The starting design was a 126-residue nanobody (VHH) that sat against pyroglutamyl-peptidase I with all three CDR loops and a little of its framework.

Target sequence: MTTRKCLTCYKIYIYFIIFYESPVYSSLCFKELKKLGLGKDIDLHVYEVPVDYQAVQSLIPSLWKQYHPQLVVHVGVSGMATTVTLEKCGRNHGYKGLDNSRFCPHSQCCIEGGPDCIDSVIDMESVCKRVTASGLGVAVSVSKDAGRYLCDFTYYTSLYLSHGHSAFIHVPPIEKPYSGVDLGRALQAIIQEMLDMLDQTEEKIHCQCVH

Starting nanobody: EVQLVESGGGVVQPGGSLRLSCAASGFTISDYVLYWYRQAAGIERELIASINTGGNTNYVDSVKGRFTISRDNSENTMYLQMNSLRAEDTGLYYCARLTLEGSGGPGGIGRFTPYWGQGTLVTVSS

Computed backbone of the complex, before any changes:
């Protein structure tokens, strides 16, 4: 009699929203993250999406539908930040800034009729505490205000579609003060803690065993 | 296979009009956001107009009121009606759709970037 239990499988989608200042910055940080990996049982998928509200309104839902991921992590650069920041919630309103196509969302709103704010199921304070205790060498903080632009918009979309199974991490600019390698290592450690917390909450993740 | 073929370019006097066409194959145009870009000599391509899946249009300030983007889903074709043309409108005009370059899985980064046609030349000269 074959057991129906398999090794747990995770699929993580990390989105870089490229501000057309430094495409090398995001690639360097991501290159290190891919080099490190997240473990043999994790399917890590990474996508770069345009700074374009109309585009991400169709792309983000299609990626959720196509891949059915257990967690989607959004990553964006914050020019004013000096730490890596974990965002607790996504917000539905206040999208006044224009994207690279000079558009903003209709009614400055992400999803008509959606709640004003959606919290992640991941306890960002606990992630921050655990990563800081591990001696990572990169300062990590928590925020409740993601800034009402493309990254917050896509974060809210993912939170809405997944009932909170998403995260958003702001990163500082490269060399202000951390290298791309340091930031890649920080992301790896942070995401690993997020995955460990999802396992502890007993989220049901089923996979097919390899033939 | 995705293909975009622009046509309708030509030489026109200032104040004149042209209608550009973008014939699409390999996908249904109403399912995607579609763009018009232009490129003058020595300058990077610039976005000028877009139409989303719901038919909502947007324009950059330099063409607002003069250019109109539209589509005909039965012909799978997008159009750009250009009126009150100016010398600075001279350039190659491209239609575009986003495509995924690379895979998001092991060994790469998936990048959603514009896929272009070959372009159609518009020359505005007196």
């Amino acid at each position: 009699m074959t057991t129906r239990k398999c090794l747990t499988c995770y699929k993580i989608y990390i989105y870089f929203i490229i501000f057309y200042e430094s495409p090398v910055y995001s690639s360097l940080c991501f290159k290190e993250l891919k080099k490190l990996g997240l473990g043999k049982d994790i399917d890590l998928h990474v996508y770069e999406v345009p700074v374009d509200y109309q585009a991400v309104q169709s792309l983000i839902p299609s990626l959720w539908k196509q891949y059915h991921p257990q967690l989607v992590v959004h990553v964006g650069v914050s020019g004013m930040a000096t730490t890596v920041t974990l965002e607790k919630c996504g917000r539905n309103h206040g999208y006044k800034g224009l994207d690279n196509s000079r558009f903003c969302p209709h009614s400055q709103c992400c999803i008509e009729g959606g709640p004003d704010c959606i919290d992640s199921v991941i306890d960002m304070e606990s992630v921050c505490k655990r990563v800081t205790a591990s001696g990572l060498g990169v300062a990590v903080s928590v925020s409740k205000d993601a800034g009402r632009y493309l990254c917050d918009f896509t974060y809210y979309t993912s939170l809405y579609l997944s009932h909170g199974h998403s995260a958003f991490i702001h990163v500082p600019p490269i060399e202000k003060p951390y290298s791309g390698v340091d930031l890649g290592r920080a992301l790896q450690a942070i995401i690993q803690e997020m995955l460990d917390m999802l396992d502890q909450t007993e989220e049901k993740i089923h996979c097919q065993c390899v033939h | 296979e995705v293909q975009l073929v622009e046509s309708g370019g030509g030489v026109v006097q200032p104040g004149g009009s042209l209608r550009l066409s973008c014939a699409a194959s390999g996908f249904t145009i109403s399912d995607y956001v579609l763009y018009w870009y232009r490129q003058a000599a020595g300058i990077e391509r610039e976005l000028i107009a877009s139409i989303n899946t719901g038919g909502n249009t947007n324009y950059v300030d330099s063409v607002k009121g003069r250019f109109t983007i539209s589509r005909d889903n039965s012909e799978n074709t997008m159009y750009l009606q250009m009126n009150s043309l100016r010398a600075e409108d001279t350039g190659l005009y491209y239609c575009a759709r986003l495509t995924l370059e690379g895979s998001g899985g092991p060994g790469g980064i998936g990048r959603f970037t514009p896929y272009w046609g070959q372009g159609t030349l518009v020359t505005v000269s007196s």

Residues are numbered sequentially along each chain, not by an antibody scheme. All structures and all shifts in binding were computed predictions, and none was checked by experiment.

In CDR3, Gly104, Gly110 and Phe112 paired backbone to backbone with target Val46 and Glu48. Leu100, Ile109 and Phe112 added hydrophobic packing, and Arg111 formed a salt bridge with target Glu48. At a second patch, Tyr35 of CDR1 hydrogen-bonded to target Asp52, while CDR2 met target Gln54 and Phe103. Each round made substitutions in the reference, the best nanobody so far, and was judged against it.

## Round 1: position 110

Proline in place of Gly110 scored far below the starting design. The glycine had exchanged backbone hydrogen bonds with target Val46 and Glu48, and the variant could not be placed reliably. Proline lacks an amide hydrogen and restricts the backbone, so it probably disrupted that pairing.

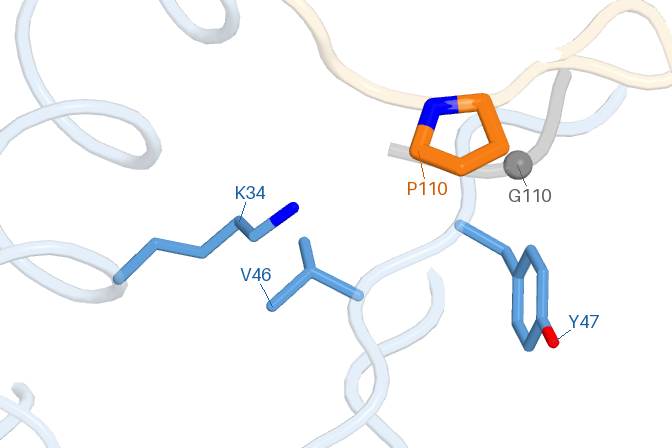
Proline (orange) in place of Gly110 (gray), with target Lys34, Val46 and Tyr47 (blue). Here and below, any dashes link polar atoms that lie close in one sampled model; only those that persist from model to model count as bonds in the text.

## Round 2: positions 105 and 111

Glutamine in place of both Gly105 and Arg111 was strongly disfavored by the calculation. In the reference, the Gly105 backbone bonded to target Lys34 and Arg111 paired with target Glu48. The variant had no trustworthy pose, and the costs of losing flexibility and losing charge could not be separated.

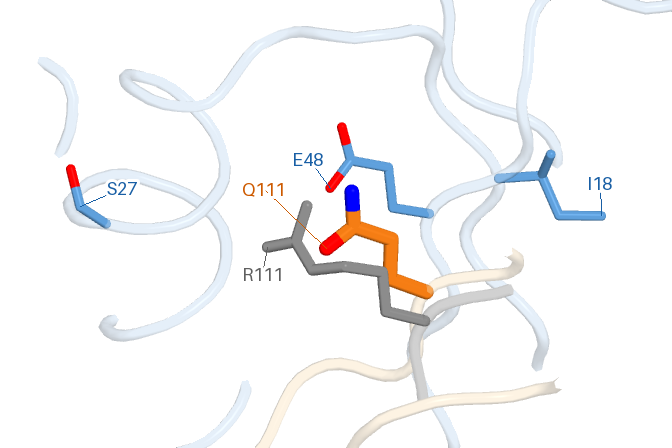
Glutamine in place of Arg111, with target Ile18, Ser27 and Glu48.

## Round 3: position 35

With threonine in place of Tyr35, the design ranked far worse. The tyrosine had both rested against target Asp52 and hydrogen-bonded to it. No dependable complex emerged, but threonine was probably too short to bring its hydroxyl to the same carboxylate.

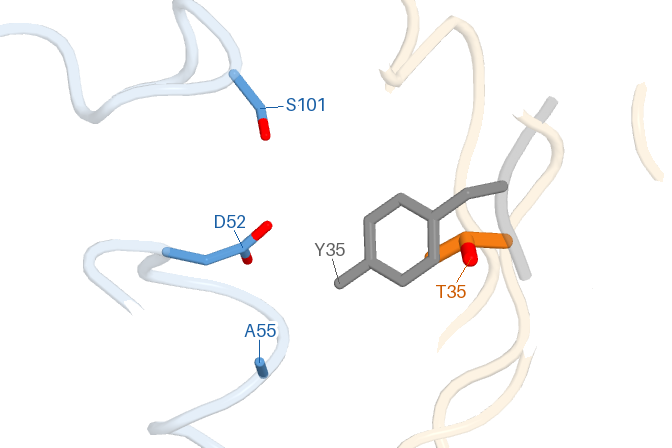
Threonine in place of Tyr35, with target Asp52, Ala55 and Ser101.

## Round 4: position 100

Phenylalanine in place of Leu100 scored well below the reference. Leucine had lain against target Tyr47, and a larger, rigid ring may not have fitted there. The variant's placement was too uncertain to show this.

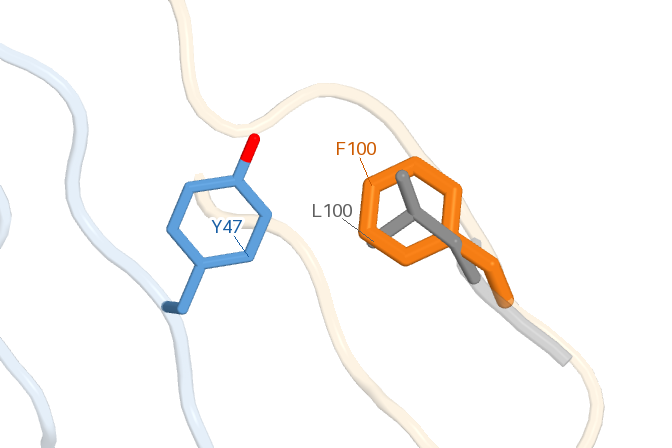
Phenylalanine in place of Leu100, with target Tyr47.

## Round 5: position 104

The calculation disfavored asparagine in place of Gly104. The glycine had made a main-chain hydrogen bond with target Val46, whereas the variant found no convincing pose. A side chain may have been awkward where the loop ran so close to the target.

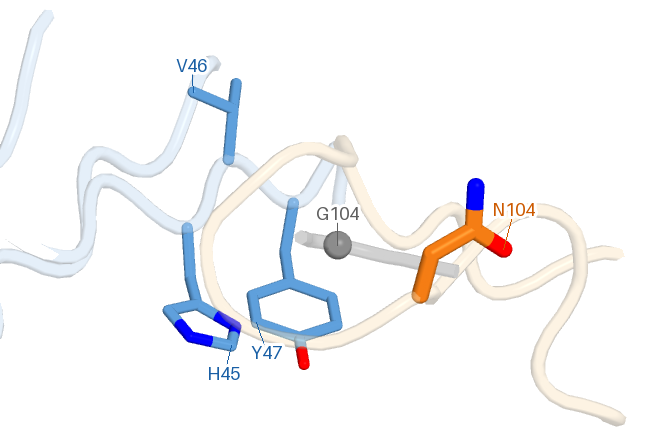
Asparagine in place of Gly104, laid onto the earlier design's pose, with target His45, Val46 and Tyr47.

## Round 6: position 54

Tyrosine in place of Gly54 ranked better and became the reference. The glycine had no lasting contact, and the tyrosine only grazed target Gln57. Nearby in CDR2, however, Asn52 gained hydrogen bonds to target Gln54 and Gln57, and Asn58 settled against target Gln54. The benefit seemed to come largely from a better-seated loop.

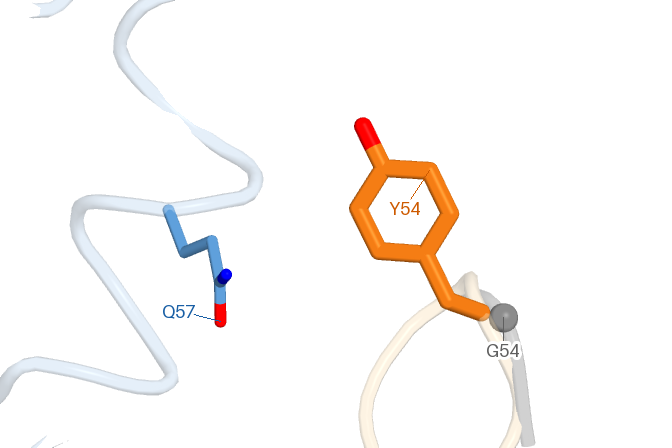
Tyrosine in place of Gly54, with target Gln57 and the old binder laid onto the new pose.

## Round 7: positions 29 and 103

Leucine in place of Ile29, together with aspartate in place of Ser103, scored above the reference, and both were carried forward. Position 29 in CDR1 had no steady contact before or after. Ser103 had none either, but Asp103 hydrogen-bonded through its backbone to target His45 and Tyr47. Binder Val33 also gained packing on target Ala55, and the backbone of binder Thr53 bonded to target Ser58. Aspartate may have helped by shaping CDR3, though neither substitution was tested alone.

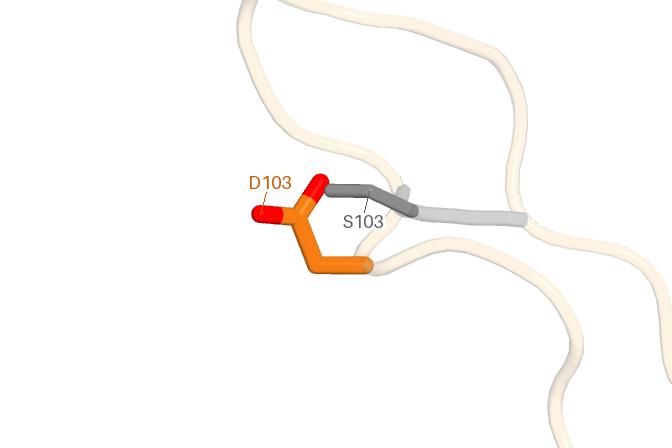
Aspartate in place of Ser103, with no target residue near enough to draw.

## Round 8: positions 100 and 110

Isoleucine in place of Leu100 and glutamate in place of Gly110 together ranked far worse. The original residues had supplied packing on target Tyr47 and backbone pairing with target Val46 and Glu48, respectively, and the variant could not be positioned with confidence. As in round 1, replacing Gly110 may have obstructed the pairing, but isoleucine's different branching could also have contributed.

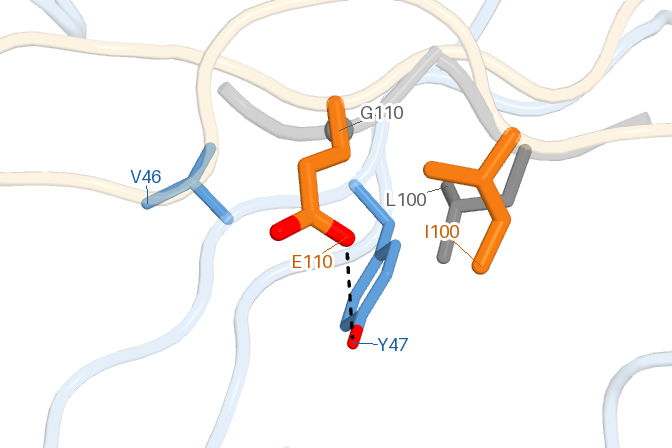
Glutamate in place of Gly110 and isoleucine in place of Leu100, with target Val46 and Tyr47.

## Round 9: positions 35 and 58

Asparagine in place of Tyr35, combined with leucine in place of Asn58, was heavily disfavored. Tyr35 had bonded to target Asp52, and Asn58 had leaned on target Gln54 and Phe103. No reliable pose resulted. A second short residue at position 35 fitted the idea that reach mattered, although leucine's share was unknown.

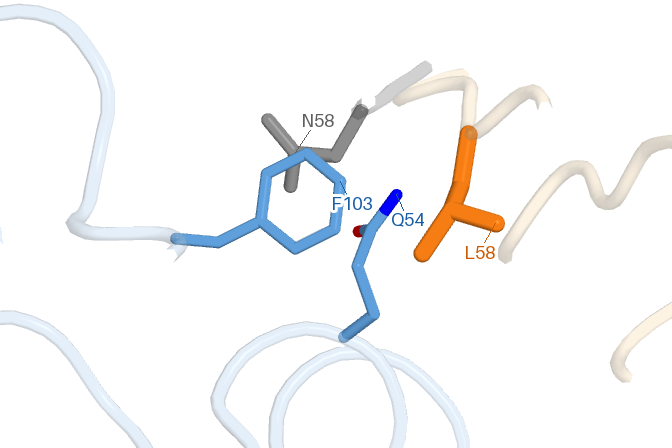
Leucine in place of Asn58, with target Gln54 and Phe103.

## Round 10: positions 104 and 109

A variant with alanine in place of Gly104 and leucine in place of Ile109 scored far below the reference. Ala104 kept the backbone bond to target Val46 and gained contacts with target His45 and Tyr47, but lost the bond to target Lys34. Where Ile109 had touched target Phe19, Ser26 and Val46, leucine reached only Val46. Binder Asp103 also lost its bond to target Tyr47. Either substitution could have unsettled the loop.

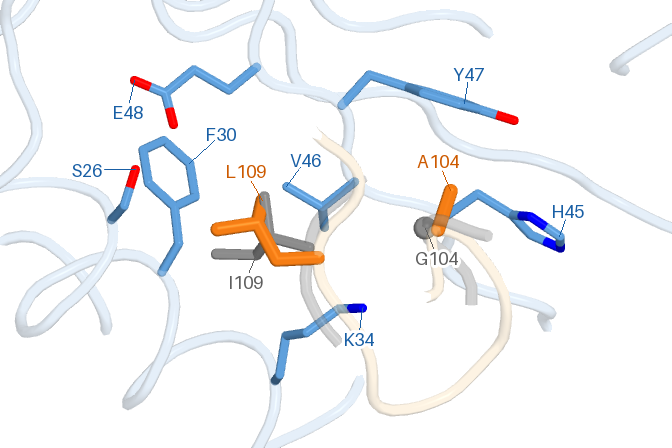
Leucine in place of Ile109 and alanine in place of Gly104, with target residues including Ser26, Lys34, Val46 and Tyr47.

## Round 11: position 53

Glutamine in place of Thr53 ranked worse. Threonine had held target Ser58 through packing and through backbone and side-chain hydrogen bonds, while glutamine merely brushed it. Binder Asn58 and Leu98 also came away from target Gln54 and Leu59, respectively. A short side chain with a hydroxyl apparently suited this close approach better than a long amide.

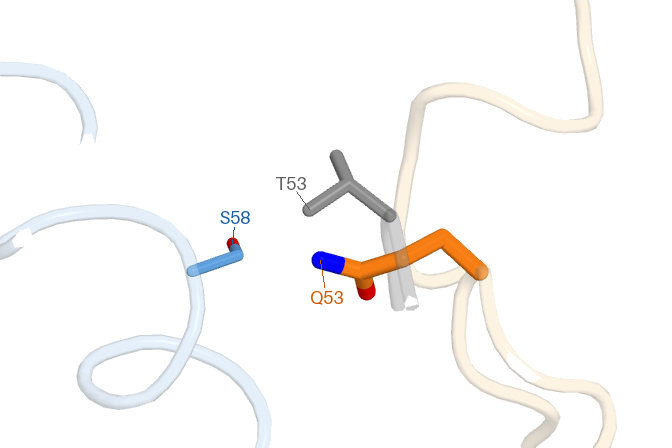
Glutamine in place of Thr53, with target Ser58.

## Round 12: position 114

Leucine in place of Pro114 was favored by the calculation and joined the reference. Neither residue made steady contact with the target, so the contacts did not explain the gain. Removing proline may have relaxed the base of CDR3.

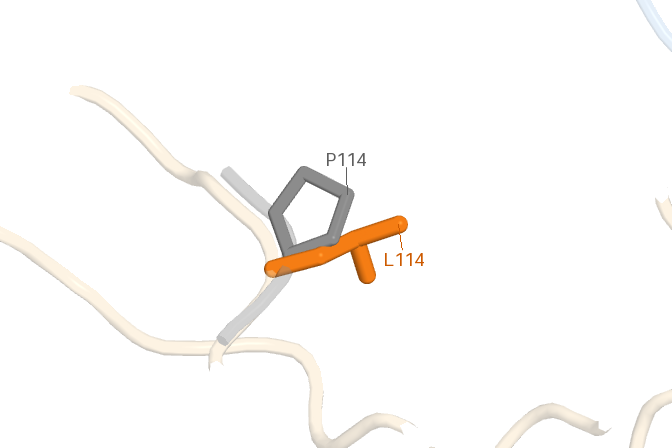
Leucine in place of Pro114, with no target residue near enough to draw.

## Round 13: position 52

With glutamine in place of Asn52, the design scored far below the reference. Asparagine had hydrogen-bonded to target Gln54 and Gln57, but glutamine only skimmed target Ser58. Binder Thr53 lost its backbone bond to that serine, and target Asp52 switched from binder Tyr35 to Tyr37. One extra methylene appeared enough to shift the polar network.

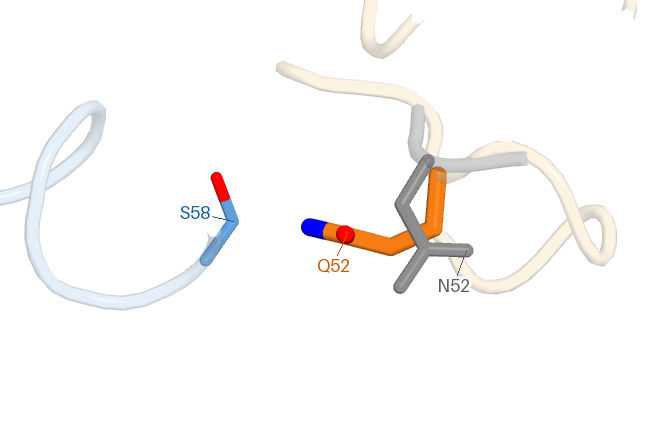
Glutamine in place of Asn52, with target Ser58 and the old binder laid onto the new pose.

## Round 14: positions 54 and 106

Threonine in place of Tyr54, alongside leucine in place of Pro106, ranked much worse. Tyr54 by then rested on target Gln57, a contact threonine did not keep. Pro106 had lightly touched target Lys34 and Asp43, and leucine grazed only Lys34. New framework contacts with target Ser101 and Phe103 did not compensate. Losing the aromatic ring, proline's stiffness or both may have been responsible.

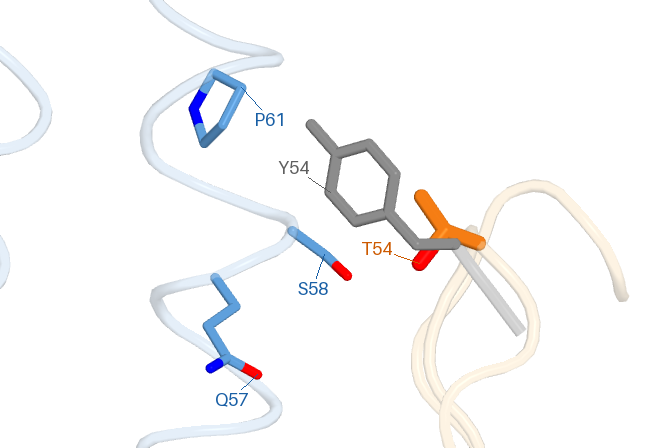
Threonine in place of Tyr54, with target Gln57, Ser58 and Pro61.

## Round 15: position 109

Valine in place of Ile109 scored about level with the reference and was not kept. It preserved the packing on target Val46 and traded target Ser26 for Tyr47. Both side chains are hydrophobic and branch at the beta carbon, which may explain the tolerance.

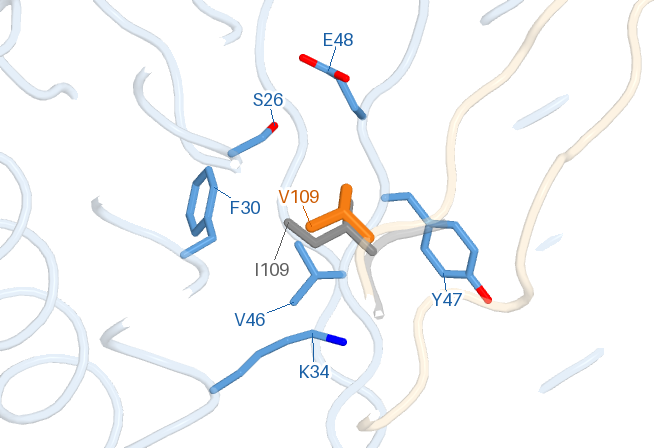
Valine in place of Ile109, with target residues including Ser26, Phe30, Val46 and Tyr47.

## Round 16: position 111

Leucine in place of Arg111 ranked about the same, so the reference stood. Arginine's hydrogen bond to target Ser26 and salt bridge with target Glu48 gave way to packing on Glu48, and binder Phe112 lost its backbone bond to that residue. New contacts of binder Asn52 and Ile109, with target Gln54 and Tyr47 respectively, may have offset the losses. The salt bridge seemed dispensable, so lost charge alone was an unlikely explanation for round 2.

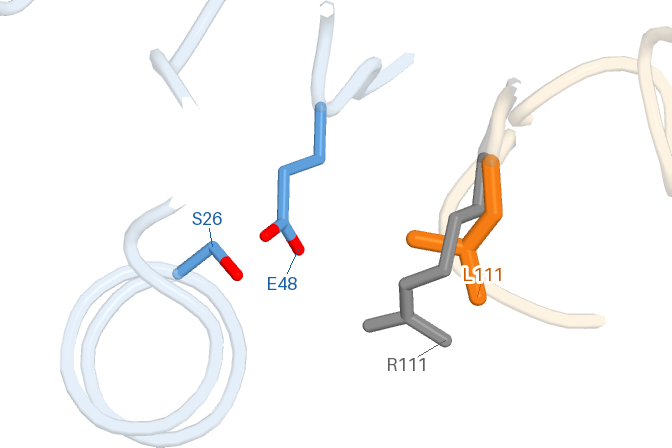
Leucine in place of Arg111, with target Ser26 and Glu48.

## The resulting design

The best design came from round 12 and ranked far better than the start, with a confidently predicted interface. It carried leucine in place of Ile29, tyrosine in place of Gly54, aspartate in place of Ser103 and leucine in place of Pro114.

Final nanobody: EVQLVESGGGVVQPGGSLRLSCAASGFTLSDYVLYWYRQAAGIERELIASINTYGNTNYVDSVKGRFTISRDNSENTMYLQMNSLRAEDTGLYYCARLTLEGDGGPGGIGRFTLYWGQGTLVTVSS

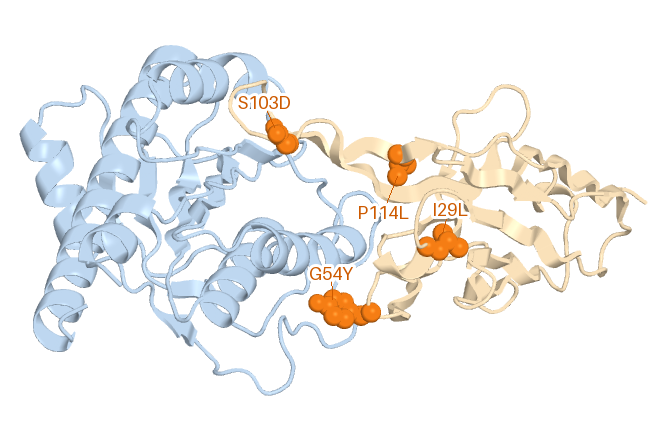
The final complex, with the target pale blue, the binder pale orange and side chains that differ from the start as orange spheres.

The predictions favored a CDR3 that paired its backbone with the target strand from Val46 to Glu48 and bonded to target Lys34. That meant glycines at binder positions 104, 105 and 110, leucine at 100, and isoleucine or valine at 109. Binder Phe112 packed broadly but was never varied, and position 111 accepted arginine or leucine. Leucine was preferred to proline at 114, and Leu29 and Asp103 were favored as a pair.

At the polar patch of target Asp52, Gln54, Gln57 and Ser58, the predictions favored side chains of matching reach: tyrosine at binder positions 35 and 54, asparagine at 52 and threonine at 53. They argued against shortening Tyr35, lengthening Asn52 or Thr53, putting a ring at position 100, or replacing the CDR3 glycines that lay against the target strand.